# Editing an antibody Fv against 6-carboxy-5,6,7,8-tetrahydropterin synthase

The target is the enzyme 6-carboxy-5,6,7,8-tetrahydropterin synthase.

Target sequence: MRARIIKDFRFEAAQTLPNLPGDHKCTKMHGHSFKVEIAVEGEVNPQIGWVYDHAEISRAMKPIMDRLDHSYLNEIEGLENPTIEYMAAWLWKKLAPQLPGLCEIVIHETPNARCVFRGEL

Starting antibody: VH: EVQLVQSGAEVKKPGSSVKVSCKASGGTFRLDGYSWVRQAPGQGLEWMGAIRPIFRTINYAQKFQGRVTITADESTSTAYMELSSLRSEDTAVYYCARADFLSYYFAYWGQGTLVTVSS VL: NFMLTQPHSVSESPGKTVTISCTRSSGSIRRKYVQWYQQRPGSAPTTVIYEDNQRPSGVPDRFSGSIDSSSNSASLTISGLKTEDEADYYCQSYDVRRKISVFGGGTKLTVL

Computed backbone of the complex, before any changes:
């Protein structure tokens, strides 16, 4: 029996998207409430009854969320151009060593716009 | 497995130039950052500059600005560092070092290239 | 512009614990990544700690890293010290504004 479990995280941060055409509104500092979904999949353990401990996902994410929340993303190493695509890749690099079975990261910049990343560079 | 293999040792005269190569195998060459770090005899590590091919970004330490040129050839997965107007104080081991996409820690190091500058 | 300051040398006996400091001269170390590299004589550096407290695969768990915001410093701690730990240790951080990497001066660890 296989399943995918997903845990949601939220943070608020400011950003500038410096590589857009000069008149684009996102070249100026602006803020978002980001939603991040971390998906882990695998075989359900028949004794415990789960794929993976949700608390371990939270433990891996806590230092990352502490760094992201209430920050200016462009000052974070690796997020100098903080598109949600690059944020997803950045998160993947930090989580993949810690989360066996990590299969998908989803980042919502707004309620209507998201990036789905599956670790493919 | 990621490996960085550098060109062999060189002996140079003052005023000349040296170009050291760093061939990468494994990993994703164009996504990664390639730094050059030198170490004079008995001294510490000194960062010279870096290139990240996918962004076409090149950054140099101020001390080497104007004397160092860092390039990359994606077709051969090779980074290069050229240092001009050599002086005796440029005698050092020159390392290439690789940082993964969106990272600035050096996960992999080349074996080093000794450059000796003597009259 | 910032510098990273390390003690010139430290020593300790086998089986004991040693801590090597790395102090940032300006700007807060909080929310900045610090890396640690080991260099044995005649060898290229290797990474022992990245991003403050992460160990690469193959690095023993007796190596640990930490940040102390109150002293604006990072620390490398080696417990259960072994003679093969005798090496030079360098801290490193990235300057996002200047887009350069900065190394500490290095610390020679002697295991007596």
């Amino acid at each position: 029996m296989r399943a995918r479990i997903i845990k949601d995280f939220r943070f608020e941060a400011a950003q500038t998207l410096p590589n857009l055409p000069g008149d684009h509104k996102c070249t100026k500092m602006h803020g978002h409430s980001f939603k991040v979904e971390i998906a882990v999949e695998g075989e359900v353990n028949p004794q415990i009854g789960w794929v993976y401990d949700h608390a371990e996902i939270s433990r891996a994410m806590k230092p990352i969320m502490d760094r992201l929340d209430h920050s200016y993303l462009n000052e974070i190493e690796g997020l100098e151009n903080p598109t949600i695509e690059y944020m997803a890749a950045w998160l993947w690099k930090k989580l993949a060593p810690q989360l066996p079975g990590l299969c998908e990261i989803v980042i919502h910049e707004t309620p209507n716009a998201r990036c789905v990343f599956r670790g493919e560079l | 497995e990621v490996q960085l293999v550098q060109s062999g040792a060189e002996v140079k005269k003052p005023g000349s130039s040296v170009k050291v190569s760093c061939k990468a195998s494994g990993g994703t060459f164009r996504l990664d950052g390639y730094s050059w770090v030198r170490q004079a005899p008995g001294q510490g590590l000194e960062w010279m500059g870096a290139i990240r091919p996918i962004f076409r970004t090149i950054n140099y330490a101020q001390k080497f600005q104007g004397r160092v040129t860092i390039t990359a050839d994606e077709s051969t997965s090779t980074a290069y560092m050229e240092l001009s107007s050599l002086r005796s104080e440029d005698t050092a081991v020159y390392y290439c070092a690789r940082a993964d996409f969106l990272s600035y820690y050096f996960a992999y190091w080349g074996q080093g290239t000794l450059v000796t500058v003597s009259s | 512009n910032f510098m990273l300051t390390q003690p010139h040398s430290v020593s300790e006996s086998p089986g004991k614990t040693v801590t090597i400091s790395c102090t940032r001269s300006s700007g807060s170390i909080r929310r900045k990544y610090v890396q640690w590299y080991q260099q044995r004589p005649g060898s290229a550096p290797t990474t022992v700690i990245y991003e403050d407290n992460q160990r690469p695969s193959g690095v023993p768990d007796r190596f640990s890293g930490s940040i102390d915001s109150s002293s604006n410093s990072a620390s490398l701690t080696i417990s259960g010290l072994k003679t093969e730990d005798e090496a030079d240790y360098y801290c490193q951080s990235y300057d996002v504004r200047r887009k350069i990497s900065v190394f500490g001066g290095g610390t020679k660890l002697t295991v007596l």

The site spans helices and loops. Its charged residues include Asp66, Arg67, Glu75, Glu77, Glu80, Lys93 and Lys94, while Gly78, Tyr86, Ala89, Trp90 and Leu121 offer a less polar surface.

Antibody residues are marked VH (heavy chain) or VL (light chain) and numbered sequentially along each chain; unmarked residues belong to the target. Each candidate is made from, and compared with, the template, meaning the best design so far. All structures and outcomes here are computed predictions, untested by experiment.

1. Q: Is VH Asp100 to Tyr, in CDR-H3, beneficial, detrimental or neutral?
A: Strongly detrimental, by prediction. The aspartate forms a salt bridge with Lys93, whereas the tyrosine candidate has no reliable placement on the target. A bulky, uncharged ring probably cannot stand in for a carboxylate beside this lysine.

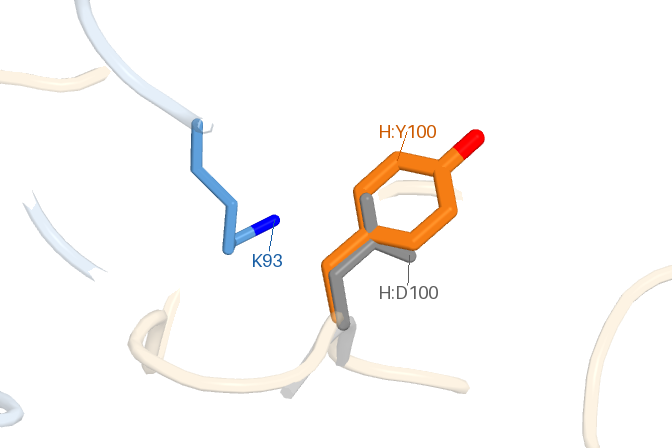
VH Asp100 to Tyr is overlaid on the template's pose near Lys93, with the old side chain gray, the new one orange and the target blue. Each close-up shows one of several predicted models, with close polar atoms joined by dashes; the discussion ignores those that don't recur across predictions.

2. Q: Does VH Ile54 to His, in CDR-H2, improve binding to the target?
A: Yes, it is predicted to. Isoleucine makes no lasting contact, while histidine hydrogen-bonds to Tyr86. Its ring nitrogens seem to supply a polar partner that a hydrocarbon cannot. This candidate becomes the template.

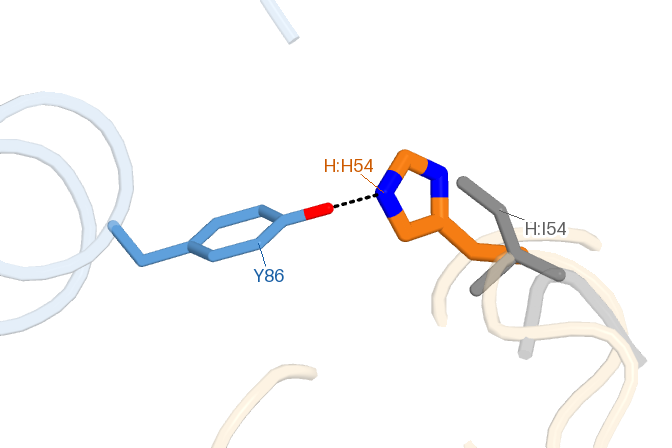
VH Ile54 to His is shown with Tyr86.

3. Q: After VH Asp100 to Glu and VL Ile100 to Val, how well does the antibody bind?
A: Better than before, the prediction suggests. Glutamate keeps the salt bridge to Lys93, though not the aspartate's packing against it. VL position 100, in CDR-L3, has no consistent contact before or after. The longer acid may reach the lysine more comfortably, but neither edit is tested alone. Both enter the template.

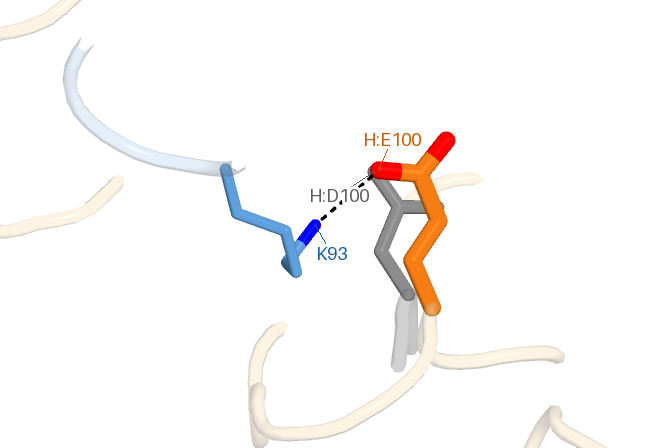
VH Asp100 to Glu is shown with Lys93.

4. Q: Does the VH His54 to Leu candidate retain, exceed or fall short of the template's binding?
A: It is predicted to fall short. Leucine only grazes Tyr86, and its side chain cannot form histidine's hydrogen bond, which likely explains the decline. Elsewhere, a hydrogen bond from the VL Arg31 backbone to Arg67 disappears.

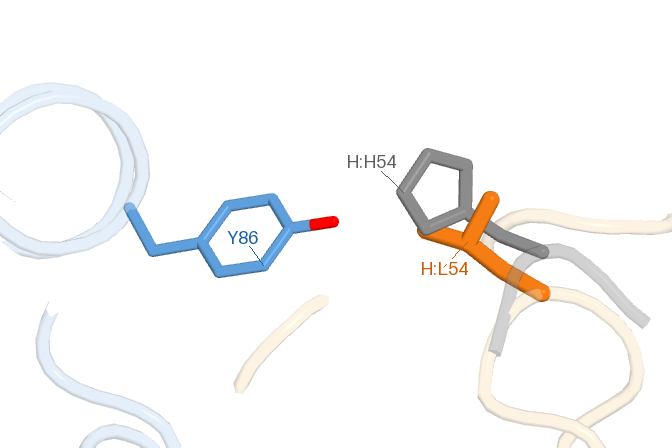
VH His54 to Leu is shown with Tyr86.

5. Q: Which label fits VH Phe101 to Gln, in CDR-H3: beneficial, detrimental or neutral?
A: Detrimental, by a large computed margin. Phenylalanine rests against Tyr86 and Leu121, and with glutamine the antibody's position becomes uncertain. A polar amide is probably a poor match for these largely hydrophobic neighbors.

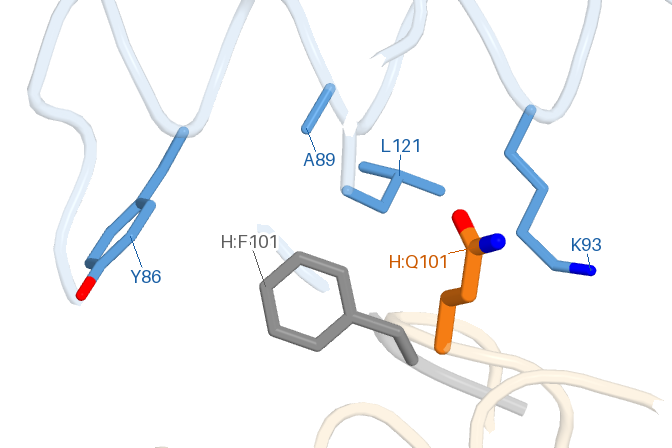
VH Phe101 to Gln is shown with Tyr86, Ala89, Lys93 and Leu121.

6. Q: Does VH Phe106 to Leu, also in CDR-H3, improve binding?
A: No, the predicted effect is roughly neutral. Neither side chain steadily engages the target, which may be why a smaller hydrophobic residue is tolerated. The template keeps phenylalanine.

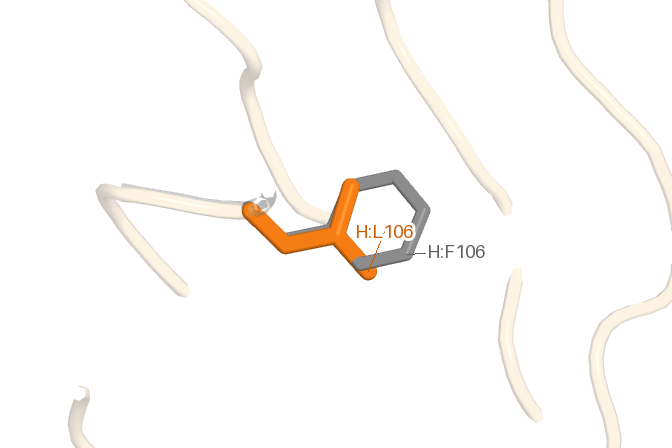
VH Phe106 to Leu is shown, with no target residue near enough to draw.

7. Q: After VH Phe101 to Thr and VH Tyr104 to Thr, both in CDR-H3, how well does the antibody bind?
A: It is expected to bind far less well. In the template, the phenylalanine meets Tyr86 and Leu121, while the tyrosine lies against Glu77 and Glu80 and hydrogen-bonds to the latter. The candidate yields no trustworthy complex. Threonine may be too short to replace these rings, although the loss cannot be divided between the edits.

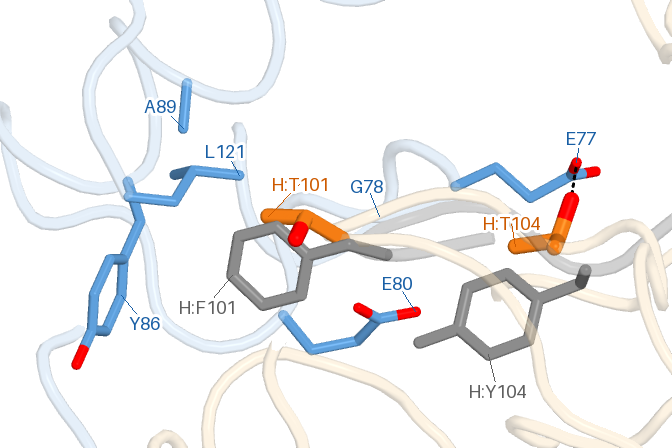
VH Phe101 to Thr and VH Tyr104 to Thr are shown with Glu77, Glu80, Tyr86 and Leu121.

8. Q: Does VH His54 to Ile retain, exceed or fall short of the template's binding?
A: It falls far short in the prediction. Restoring isoleucine removes the group that hydrogen-bonds to Tyr86, and the antibody no longer docks convincingly. This supports a role for that bond, but the contacts do not explain the size of the drop, since the starting design docks with isoleucine here.

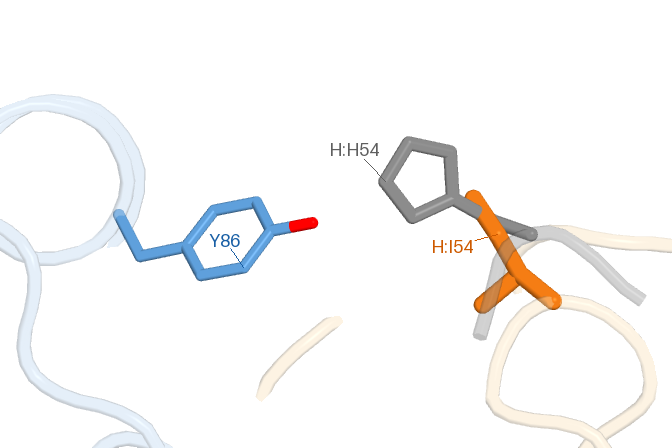
VH His54 to Ile is shown with Tyr86.

9. Q: Is VH Phe101 to Leu together with VH Tyr104 to His beneficial, detrimental or neutral?
A: About neutral, as computed. Leucine only brushes Lys93 and Leu121, giving up phenylalanine's packing, while neighboring VH Leu102 gains contact with Tyr86. Histidine keeps the Glu77 contact and the Glu80 hydrogen bond. VL Arg31 loses its hydrogen bonds to Asp66 and Arg67, and VL Val96 loses contact with Glu80. The edits could be individually harmless or could offset each other. The template is unchanged.

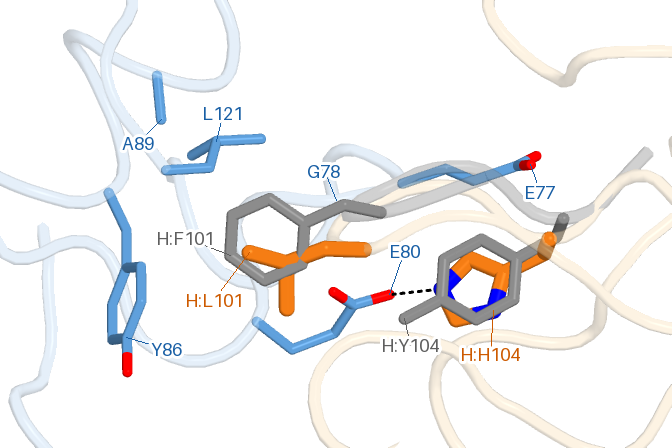
VH Phe101 to Leu and VH Tyr104 to His are shown with Glu77, Glu80, Tyr86 and Leu121.

10. Q: Does VH Phe101 to Leu alone improve binding?
A: No, it makes predicted binding worse. The leucine's backbone hydrogen-bonds to Lys93, but the packing against Tyr86 and Leu121 is gone. Being hydrophobic is apparently not enough here, and spanning these residues may take a broad, flat ring.

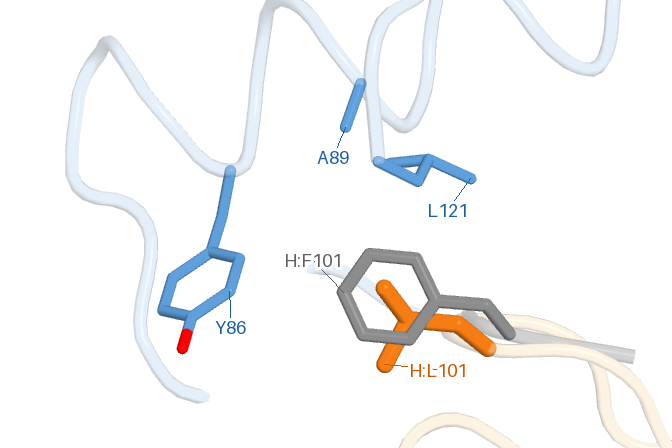
VH Phe101 to Leu is shown with Tyr86, Ala89 and Leu121.

11. Q: After VH Tyr104 to His alone, how well does the antibody bind?
A: It is expected to bind better than before. Histidine still lies against Glu77 and hydrogen-bonds to Glu80, though it no longer packs against the latter. A smaller polar ring may suit this acidic loop, but the contacts show no obvious gain. VL Arg31 loses its hydrogen bonds to Asp66 and Arg67 and sits near Arg67's like charge, and VL Tyr33 loses contact with Arg67. The edit joins the template. Its benefit likely offsets the leucine's cost in candidate 9.

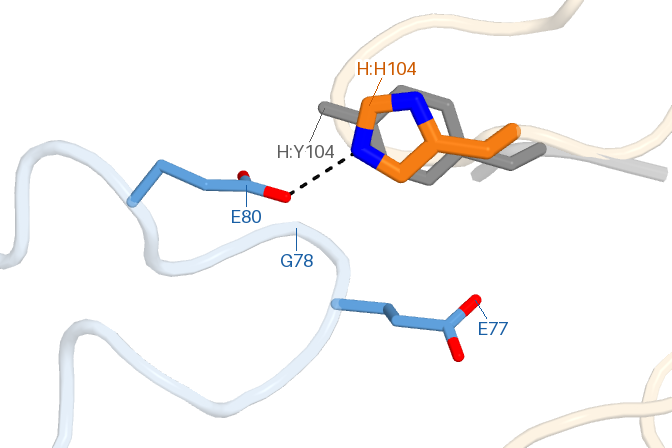
VH Tyr104 to His is shown with Glu77, Gly78 and Glu80.

12. Q: Does VH Leu31 to Phe, in CDR-H1, retain, exceed or fall short of the template's binding?
A: It roughly retains it, as modelled. Both side chains nestle against Leu121, so the larger ring seems to add little to this hydrophobic contact. Leucine stays.

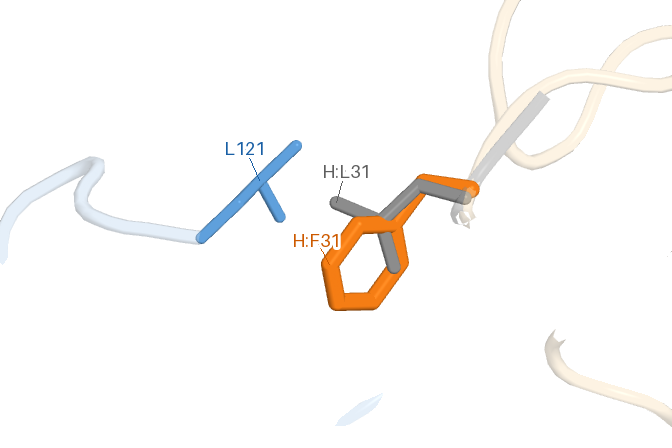
VH Leu31 to Phe is shown with Leu121.

13. Q: Is VH Leu31 to Ile plus VL Tyr33 to Ala, the latter in CDR-L1, beneficial, detrimental or neutral?
A: It is predicted to be highly detrimental. Isoleucine preserves the Leu121 contact. The tyrosine packs against Glu77, hydrogen-bonds to it through the backbone and also hydrogen-bonds to Lys94, whereas alanine scarcely reaches Glu77. The salt bridge between VH Glu100 and Lys93 breaks too, although VL Val96 regains contact with Glu80. Losing the tyrosine looks the likelier cause, but no candidate separates the edits.

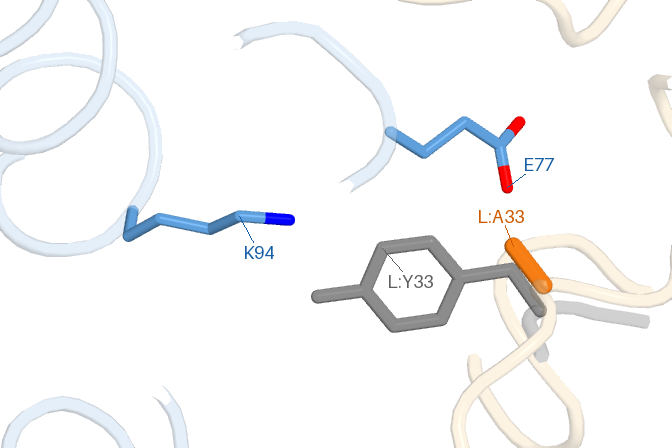
VL Tyr33 to Ala is shown with Glu77 and Lys94.

14. Q: Does VH Phe101 to Met combined with VH Ser103 to Trp, both in CDR-H3, improve binding?
A: No, computed binding is much worse. The template's phenylalanine sits against Tyr86 and Leu121 and its serine lightly touches Lys93, while the candidate cannot be placed with confidence. Flexible methionine may replace the ring poorly, tryptophan may crowd the target's helix, or both.

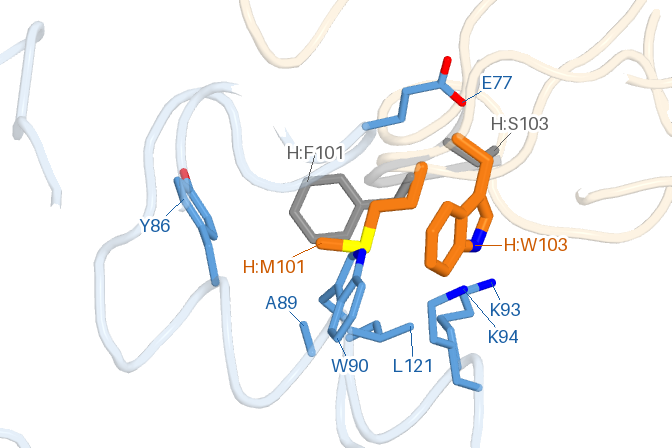
VH Phe101 to Met and VH Ser103 to Trp are shown with Tyr86, Trp90, Lys93, Lys94 and Leu121.

The best design is candidate 11, which carries VH Ile54 to His, VH Asp100 to Glu, VH Tyr104 to His and VL Ile100 to Val. It is predicted to bind far better than the start, with a confidently modelled interface.

Final sequence: VH: EVQLVQSGAEVKKPGSSVKVSCKASGGTFRLDGYSWVRQAPGQGLEWMGAIRPHFRTINYAQKFQGRVTITADESTSTAYMELSSLRSEDTAVYYCARAEFLSHYFAYWGQGTLVTVSS VL: NFMLTQPHSVSESPGKTVTISCTRSSGSIRRKYVQWYQQRPGSAPTTVIYEDNQRPSGVPDRFSGSIDSSSNSASLTISGLKTEDEADYYCQSYDVRRKVSVFGGGTKLTVL

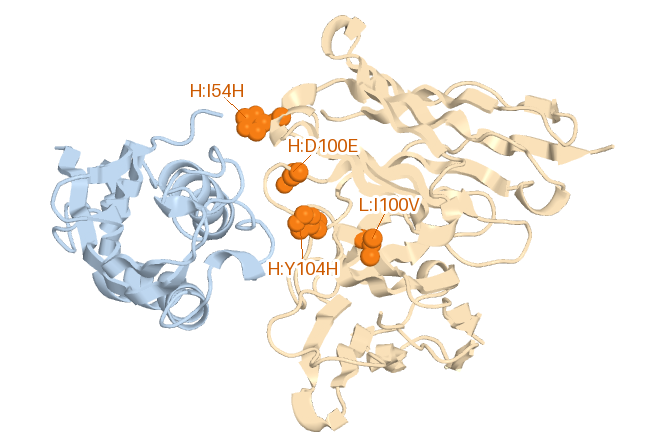
The final complex shows the target in pale blue and the antibody in pale orange, with side chains that differ from the start as orange spheres.

On the target's less polar surface, the predictions favor an aromatic ring at VH Phe101, against Tyr86 and Leu121, and a hydrogen-bonding partner for Tyr86 at VH His54. Either leucine or phenylalanine serves at VH position 31. VH Phe55 and VH Leu102 also cover this surface, though neither is varied.

On the charged surface, they favor an acid at VH position 100 facing Lys93, and histidine over tyrosine at VH position 104 beside Glu77 and Glu80. They also appear to favor keeping VL Tyr33 against Glu77 and Lys94. Two unedited residues complete this side: VL Glu51 pairs with Lys94, and VL Val96 rests against Glu75 and Glu77.

The predictions disfavor aliphatic residues at VH position 54, tyrosine in place of the acid at VH position 100, and non-aromatic residues at VH position 101. On the weaker evidence of paired edits, they also argue against tryptophan at VH position 103, threonine at VH position 104 and alanine at VL position 33.